# Swaps in a minibinder against a UreE-domain protein

The target is the urease accessory protein UreE C-terminal domain-containing protein from Verrucomicrobiota.

Target sequence: MRSRRGSPLGPEIFSFLILMKLIKSLPEEYDNACGISVPLKVERRVLAKRRWRGKADDGSDFGFDLDAPFSHGDCFFQEDGKSYVIEQKPEEVFRVSYPGGQQEAAERAWQVGNLHFPAQFSESYLLVENDLAVRQMMERNEIPYEEALEVFRPVVAASGHHHHDDHSHDHEHTHDHDHEHSHSHDHEHAH

Starting binder sequence: QRELLERLQRAHDDLVNSYQDVADRRDRGDDGDDEANAAAERRYERALRDFFDALQRLIDAPPRQ

Backbone model:
Amino acid sequence: MRSRRGSPLGPEIFSFLILMKLIKSLPEEYDNACGISVPLKVERRVLAKRRWRGKADDGSDFGFDLDAPFSHGDCFFQEDGKSYVIEQKPEEVFRVSYPGGQQEAAERAWQVGNLHFPAQFSESYLLVENDLAVRQMMERNEIPYEEALEVFRPVVAASGHHHHDDHSHDHEHTHDHDHEHSHSHDHEHAH
Amino acid sequence: QRELLERLQRAHDDLVNSYQDVADRRDRGDDGDDEANAAAERRYERALRDFFDALQRLIDAPPRQ
Repeated sequence: MRSRRGSPLGPEIFSFLILMKLIKSLPEEYDNACGISVPLKVERRVLAKRRWRGKADDGSDFGFDLDAPFSHGDCFFQEDGKSYVIEQKPEEVFRVSYPGGQQEAAERAWQVGNLHFPAQFSESYLLVENDLAVRQMMERNEIPYEEALEVFRPVVAASGHHHHDDHSHDHEHTHDHDHEHSHSHDHEHAH
Repeated sequence: QRELLERLQRAHDDLVNSYQDVADRRDRGDDGDDEANAAAERRYERALRDFFDALQRLIDAPPRQ
């Protein structure tokens, strides 16, 4: 798959190379004196990739060639008093509350997990992809839900858990969610 | 409480990803790498057990503090 011979038309390739900064990792040093935050807005599925490109709000172009994906909120570049920060775009999700507490939360998590859709769990509710199969499951089971537009993060943030050293959430692992590419785009949308 | 949610989140994520890996391998049909396919199946089975364990821990935990 590494063939460069694609089919390239010169002008488009040339445009891709102009003014692009290549990012391979987060900065080792963070300058707290940088006061201006410049977002780079990106869809979740693109952000989950290790290789992609985007344009920050000030027009700066960036290419990413990463060992592990970045997360919403990461500061990936600083220059000229600016801090460039990943801003994941909101997306349509279902929000499912569990006012019955942990027992209800476990039941909802099982129901969603049984469908194998990405989900994000919080103390009093979960978010799950806005997919027809999920909607149908919730309606069949008379589960109350809301449609919402949210920054959807169905993965554990890399916030470190003191007793946790099994690397299951380590962004260096290759079992990241990057089936990446081609097929993942369609599992949840389907219908 | 946060620890329980983080464990559930990781287990769910592993479940979704390992399921997709197995599905992708099945779609390739007979790729001939039986050990890699078996390893992927074992990862999915472990992810499923971890997910149920995370659910059970959530059920067993004391109600909110």

Every structure here, and every gain, loss or tie, is computed rather than measured.

## L5Q and D14L

Together, L5Q and D14L seem to diminish predicted affinity. Leu5, in the binder's first helix, rests against the target's Ser122 and Glu123, while the binder's Asp14 has no lasting contact. The mutant cannot be placed reliably on the target. Losing a nonpolar contact at position 5 may be responsible, but the two swaps are not separated. The starting design remains the template, the sequence on which the next mutant is built.

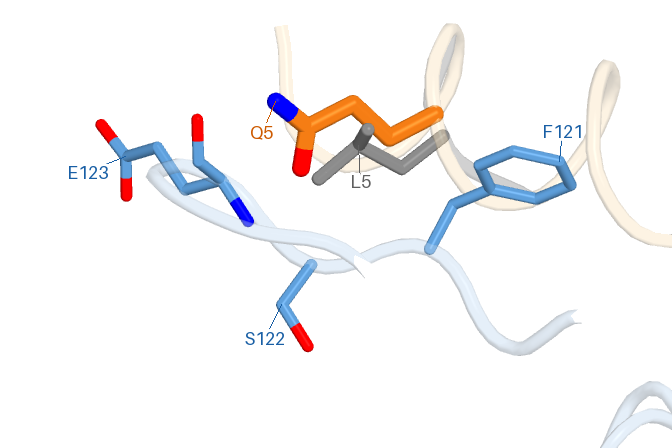
L5Q is overlaid on the template's pose, with the old side chain in gray, the new one in orange and the target's Phe121, Ser122 and Glu123 in blue. Each close-up shows one of several predicted models, with close polar atoms joined by dashes; the text follows the consensus of the predictions, so the two can differ.

## D13N and R64S

If D13N and R64S were made, binding would be expected to improve. In the first helix, Asn13 lies against the target's Val155 as Asp13 did, but without a charge. In the binder's tail, Ser64 grazes the target's Gln102, whereas Arg64 had no consistent partner. A neutral residue may suit the nonpolar valine better, although the binder also shifts and neither swap can take sole credit. Both enter the template.

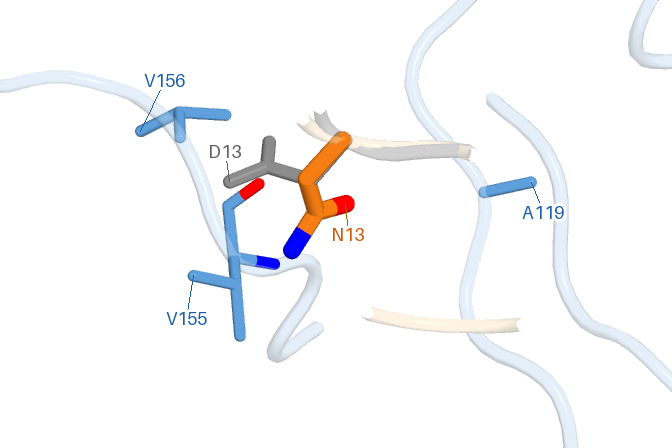
D13N is shown in the mutant's pose near the target's Ala119, Val155 and Val156.

## N13I

With N13I, the binder's predicted affinity falls sharply. Asn13 sits against the target's Val155, but with isoleucine no dependable binding arrangement emerges. A greasy neighbor evidently does not welcome every greasy side chain. Isoleucine branches right beside the backbone, which may be an awkward shape here. The template keeps Asn13.

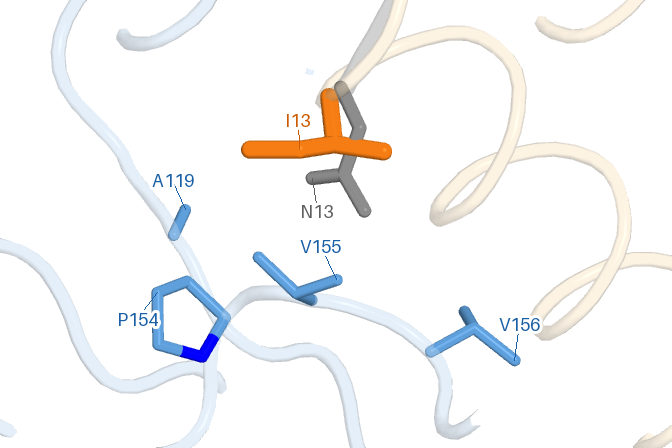
N13I appears beside the target's Ala119, Pro154, Val155 and Val156.

## Y19L

Y19L seems to diminish modelled affinity greatly. Tyr19, further along the first helix, leans on His116 in a target loop, and the leucine mutant has no clear placement. Leucine is shorter and lacks a flat aromatic face, so it probably cannot reproduce that contact. Tyr19 stays.

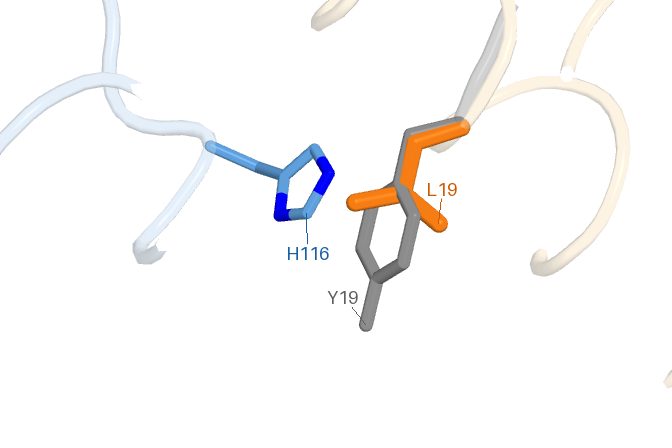
Y19L is overlaid on the template's pose next to the target's His116.

## R43M and L55F

If R43M and L55F were made, binding would be expected to suffer badly. Both lie in the binder's second helix, where Arg43 has no regular partner and Leu55 nestles among Ala106, Ala109 and Trp110 of a target helix. The mutant does not dock convincingly. Small alanines let helices approach closely, so a phenyl ring may crowd this spot, though L55F is not tested alone. Neither swap is kept.

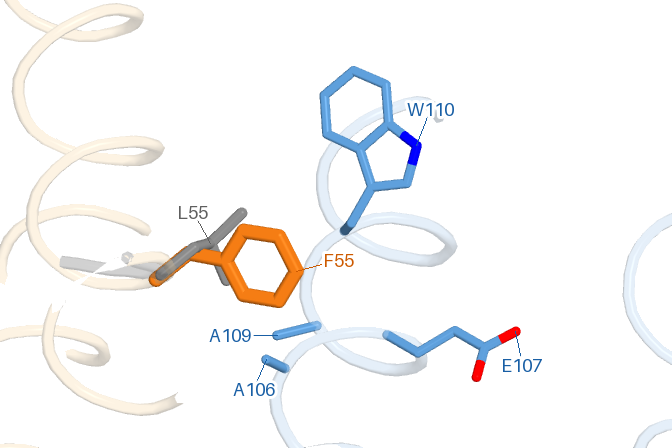
L55F is overlaid on the template's pose by the target's Ala106, Glu107, Ala109 and Trp110.

## Q9F and R49K

Through Q9F and R49K, the binder's computed affinity drops steeply, and its position becomes uncertain. Gln9, in the first helix, hydrogen-bonds to the backbone of Ala119 and Phe121 in a target strand. The binder's Arg49 makes no persistent contact. A phenylalanine side chain cannot supply those bonds, which is a plausible explanation, though the paired swap leaves it unproven. The template is unchanged.

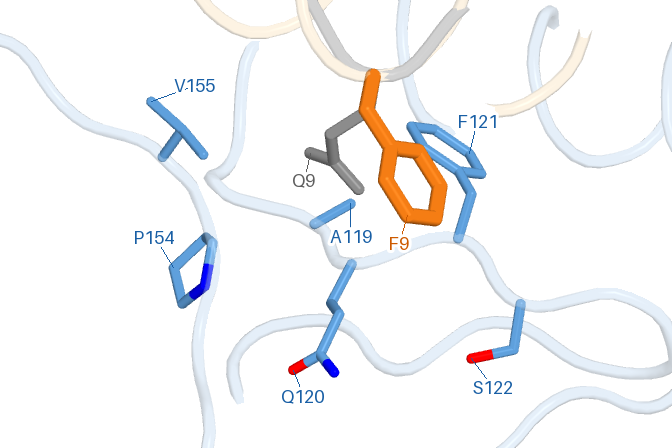
Q9F is overlaid on the template's pose near target residues including Ala119, Gln120 and Phe121.

## Y19Q

Y19Q seems to weaken predicted affinity severely. The packing of Tyr19 against the target's His116 gives way to a complex that cannot be modelled with confidence. Polar glutamine does not replace tyrosine any more than nonpolar leucine does, suggesting that the ring's shape and reach matter. Tyr19 is retained.

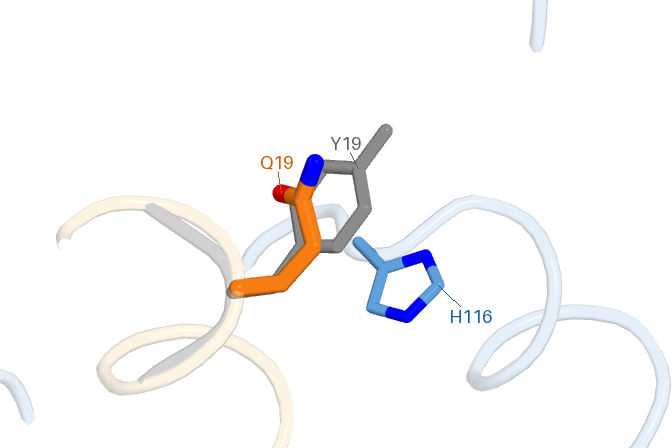
Y19Q is overlaid on the template's pose beside the target's His116.

## V16M

If V16M were made, binding would probably be compromised, according to the prediction. Val16, in the first helix, touches the target's His116, and methionine reaches both His116 and Phe117. The binder shifts: its His12 gains a hydrogen bond to the backbone of the target's Ala119, while its Leu8 loses contact with the target's Ala109. The longer side chain may buy local contact at the expense of the overall fit. Val16 stays.

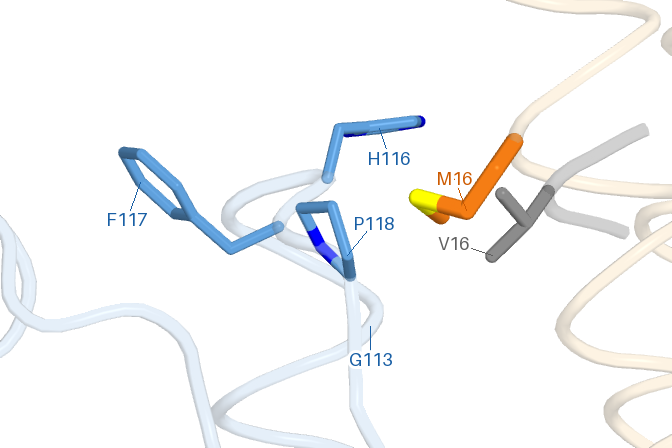
V16M is shown with the target's Gly113, His116, Phe117 and Pro118.

## L8F and R42K

With L8F and R42K, modelled affinity falls a long way. Leu8, in the first helix, fits against the target's Ala109 and Phe121, whereas Arg42, in the second, has no stable contact. The mutant finds no trustworthy placement. Crowding at position 8 is a reasonable guess, but this pair cannot establish it. Both swaps are dropped.

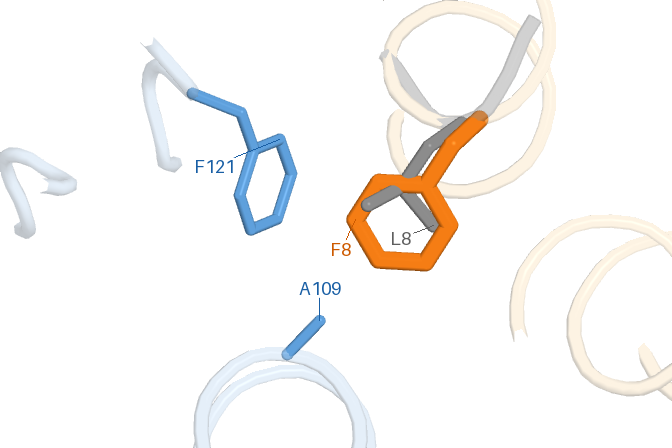
L8F is overlaid on the template's pose by the target's Ala109 and Phe121.

## Q9H and N13D

Q9H and N13D together seem to diminish predicted affinity greatly, leaving no well-defined complex. Histidine can form hydrogen bonds, but its rigid ring may not meet the backbone of the target's Ala119 and Phe121 as Gln9 does. N13D restores a charge beside the target's Val155. The starting design docks with Asp13, which casts suspicion on Q9H, although both may contribute. Neither is carried forward.

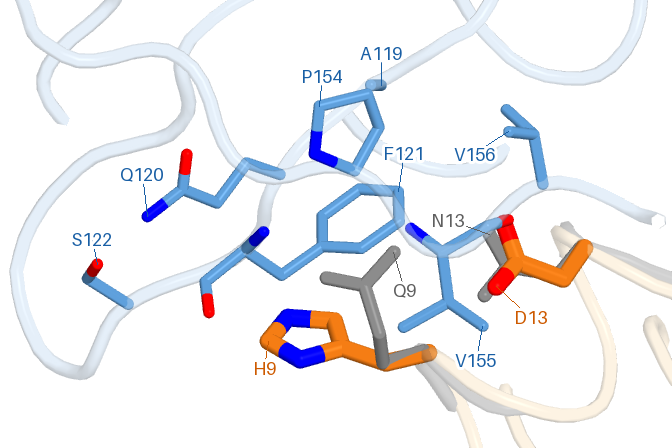
Q9H and N13D are overlaid on the template's pose near target residues including Ala119, Phe121 and Val155.

## L8F and Y44E

If L8F and Y44E were made, binding would be expected to weaken drastically. L8F again adds bulk against the target's Ala109 and Phe121. In the second helix, Y44E replaces a tyrosine that hydrogen-bonds to the target's His116 with a shorter, charged residue. Either could do harm, and the mutant yields no reliable structure to help distinguish them. The template stands.

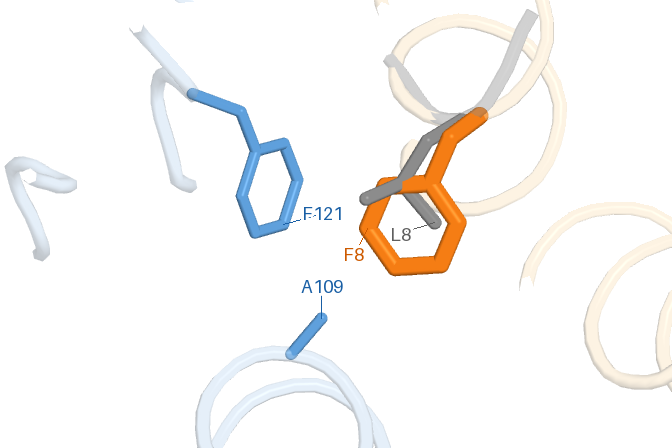
The L8F swap of this pair is overlaid on the template's pose with the target's Ala109 and Phe121.

## L8W

Through L8W alone, the binder's computed affinity falls sharply. Leucine fits against the target's Ala109 and Phe121, but the tryptophan mutant has no convincing seat. This time the loss belongs to position 8, supporting the idea that the space is too tight for an aromatic ring. Leu8 stays.

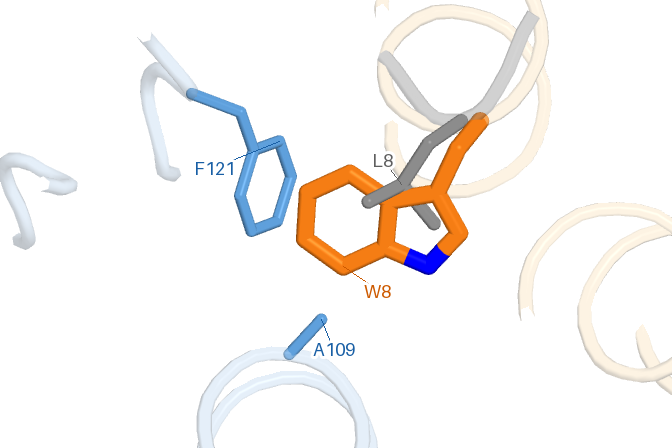
L8W is overlaid on the template's pose near the target's Ala109 and Phe121.

## R42M

R42M seems to leave predicted affinity about intact. Neither arginine nor methionine at this second-helix position holds a contact with the target, which may be why removing the charge matters little, even though the binder shifts. The template keeps Arg42.

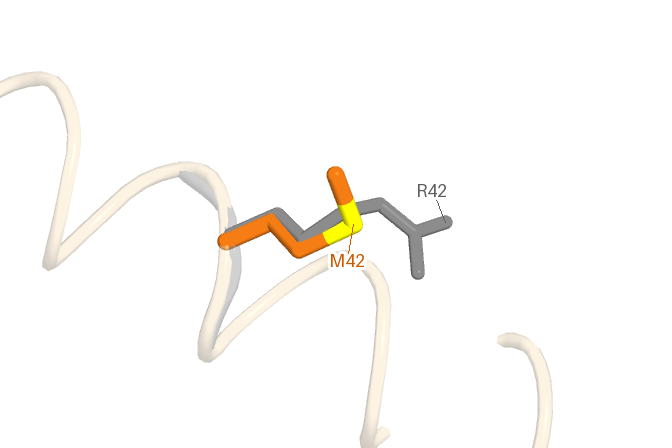
R42M is shown in the mutant's pose, with no target residue close enough to draw.

## R46H

If R46H were made, modelled binding would be essentially untouched. Position 46 lies a turn further along the second helix, and neither side chain engages the target consistently. The binder moves without a clear benefit, so Arg46 remains.

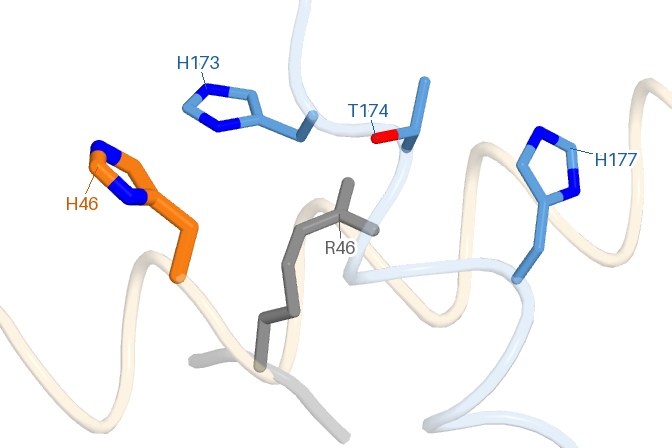
R46H is shown with the target's His173, Thr174 and His177.

## F52L

With F52L, the binder's predicted affinity rises. Both residues at this second-helix position rest on the target's Trp110, so that contact does not require an aromatic partner. The smaller leucine may let the binder settle more comfortably as it shifts, but the contacts alone do not explain the gain. Leu52 joins the template.

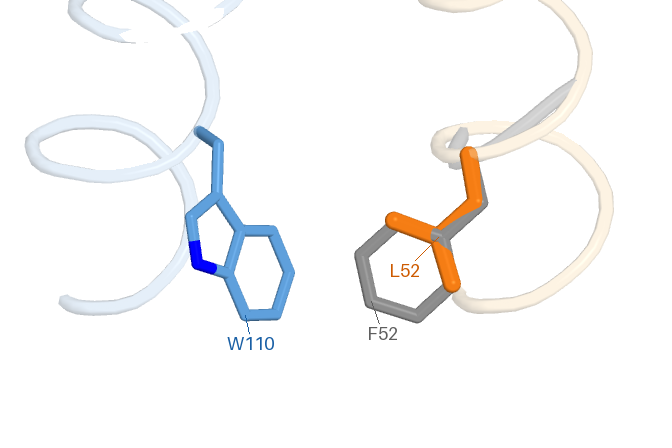
F52L is shown in the mutant's pose beside the target's Trp110.

## Y19E

Y19E seems to cut computed affinity heavily. Glutamate replaces the ring that lies against the target's His116, and the mutant's placement becomes unreliable. Nonpolar, neutral polar and acidic replacements all fare poorly, strengthening the inference that this contact needs a ring. Tyr19 stays.

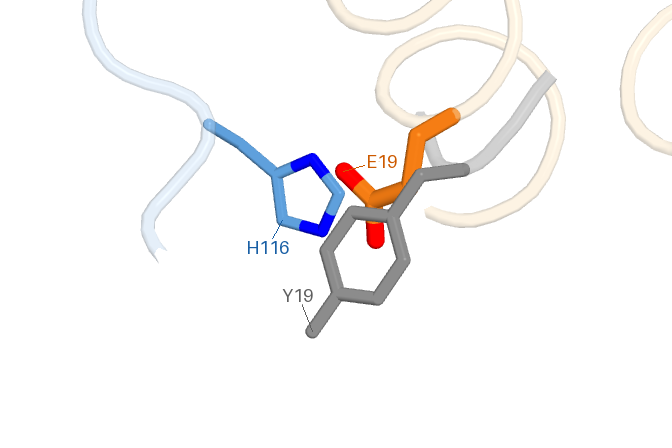
Y19E appears next to the target's His116.

## N13F

If N13F were made, binding would be expected to improve greatly. In the current template, Asn13 only brushes the target's Pro154, Val155 and Val156. Phenylalanine lies against both valines, the binder shifts, and its His12 gains a hydrogen bond to the backbone of the target's Gly113. A broad ring probably covers this nonpolar patch in a way that the shorter, branched isoleucine cannot. Phe13 enters the template.

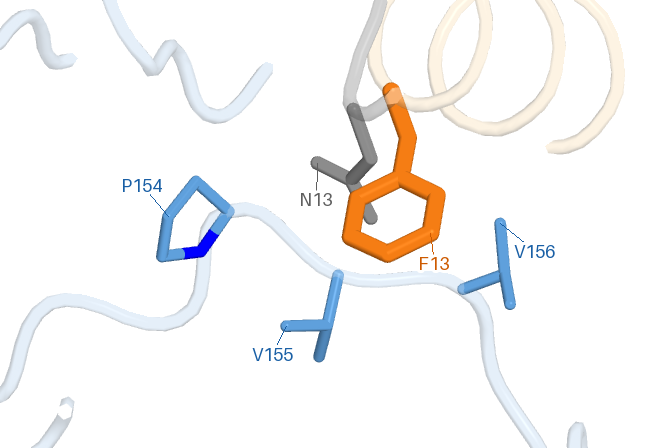
N13F is shown with the target's Pro154, Val155 and Val156.

## R25S

With R25S, predicted affinity holds roughly steady. Neither residue at this first-helix position keeps in touch with the target. The binder shifts and its Tyr44 gains packing against the target's His116, but with no clear advantage, so Arg25 is retained.

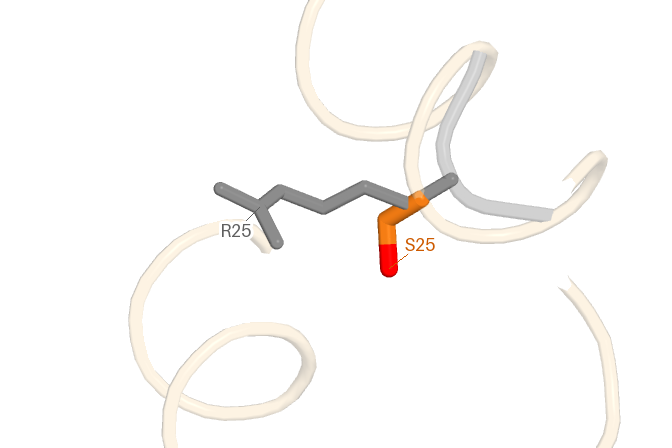
R25S is shown in the mutant's pose, with no target residue near enough to draw.

## What the predictions favor against this target

The best design overall carries D13F (by way of asparagine), F52L and R64S. It is predicted to bind far better than the start, with a confidently modelled interface.

Final binder sequence: QRELLERLQRAHFDLVNSYQDVADRRDRGDDGDDEANAAAERRYERALRDFLDALQRLIDAPPSQ

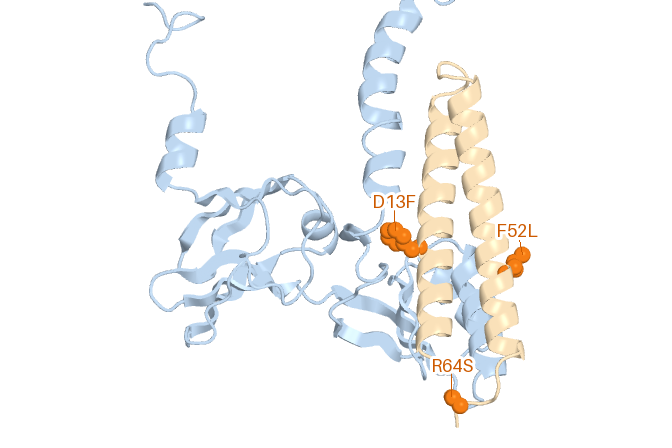
The final complex shows the target in pale blue and the binder in pale orange, with side chains that differ from the start as orange spheres.

On the binder's first helix, the predictions favor leucines at positions 5 and 8 against the target's Phe121, and an aromatic ring at 13 over the target's Val155 and Val156. Between these, the binder's Gln9 and His12 provide hydrogen bonds to the target backbone. The target's His116 is best served by the binder's Leu15, compact Val16, aromatic Tyr19 and hydrogen-bonding Tyr44.

On the second helix, they favor a nonpolar face of Phe51, Leu52, Leu55, Leu58 and Ile59, laid along the target helix from Gln102 to Gly113, with leucine preferred to phenylalanine at 52. The backbones of the binder's Leu58, Ala61 and Ser64 hydrogen-bond to the target's Gln102.

The predictions argue against extra bulk at binder positions 8 and 16, isoleucine at 13 and losing the ring at 19. With less certainty, because the swaps come in pairs, they also discourage replacing Leu5, Gln9, Tyr44 or Leu55. The single swaps at 25, 42 and 46, which have no lasting target contact, make little difference.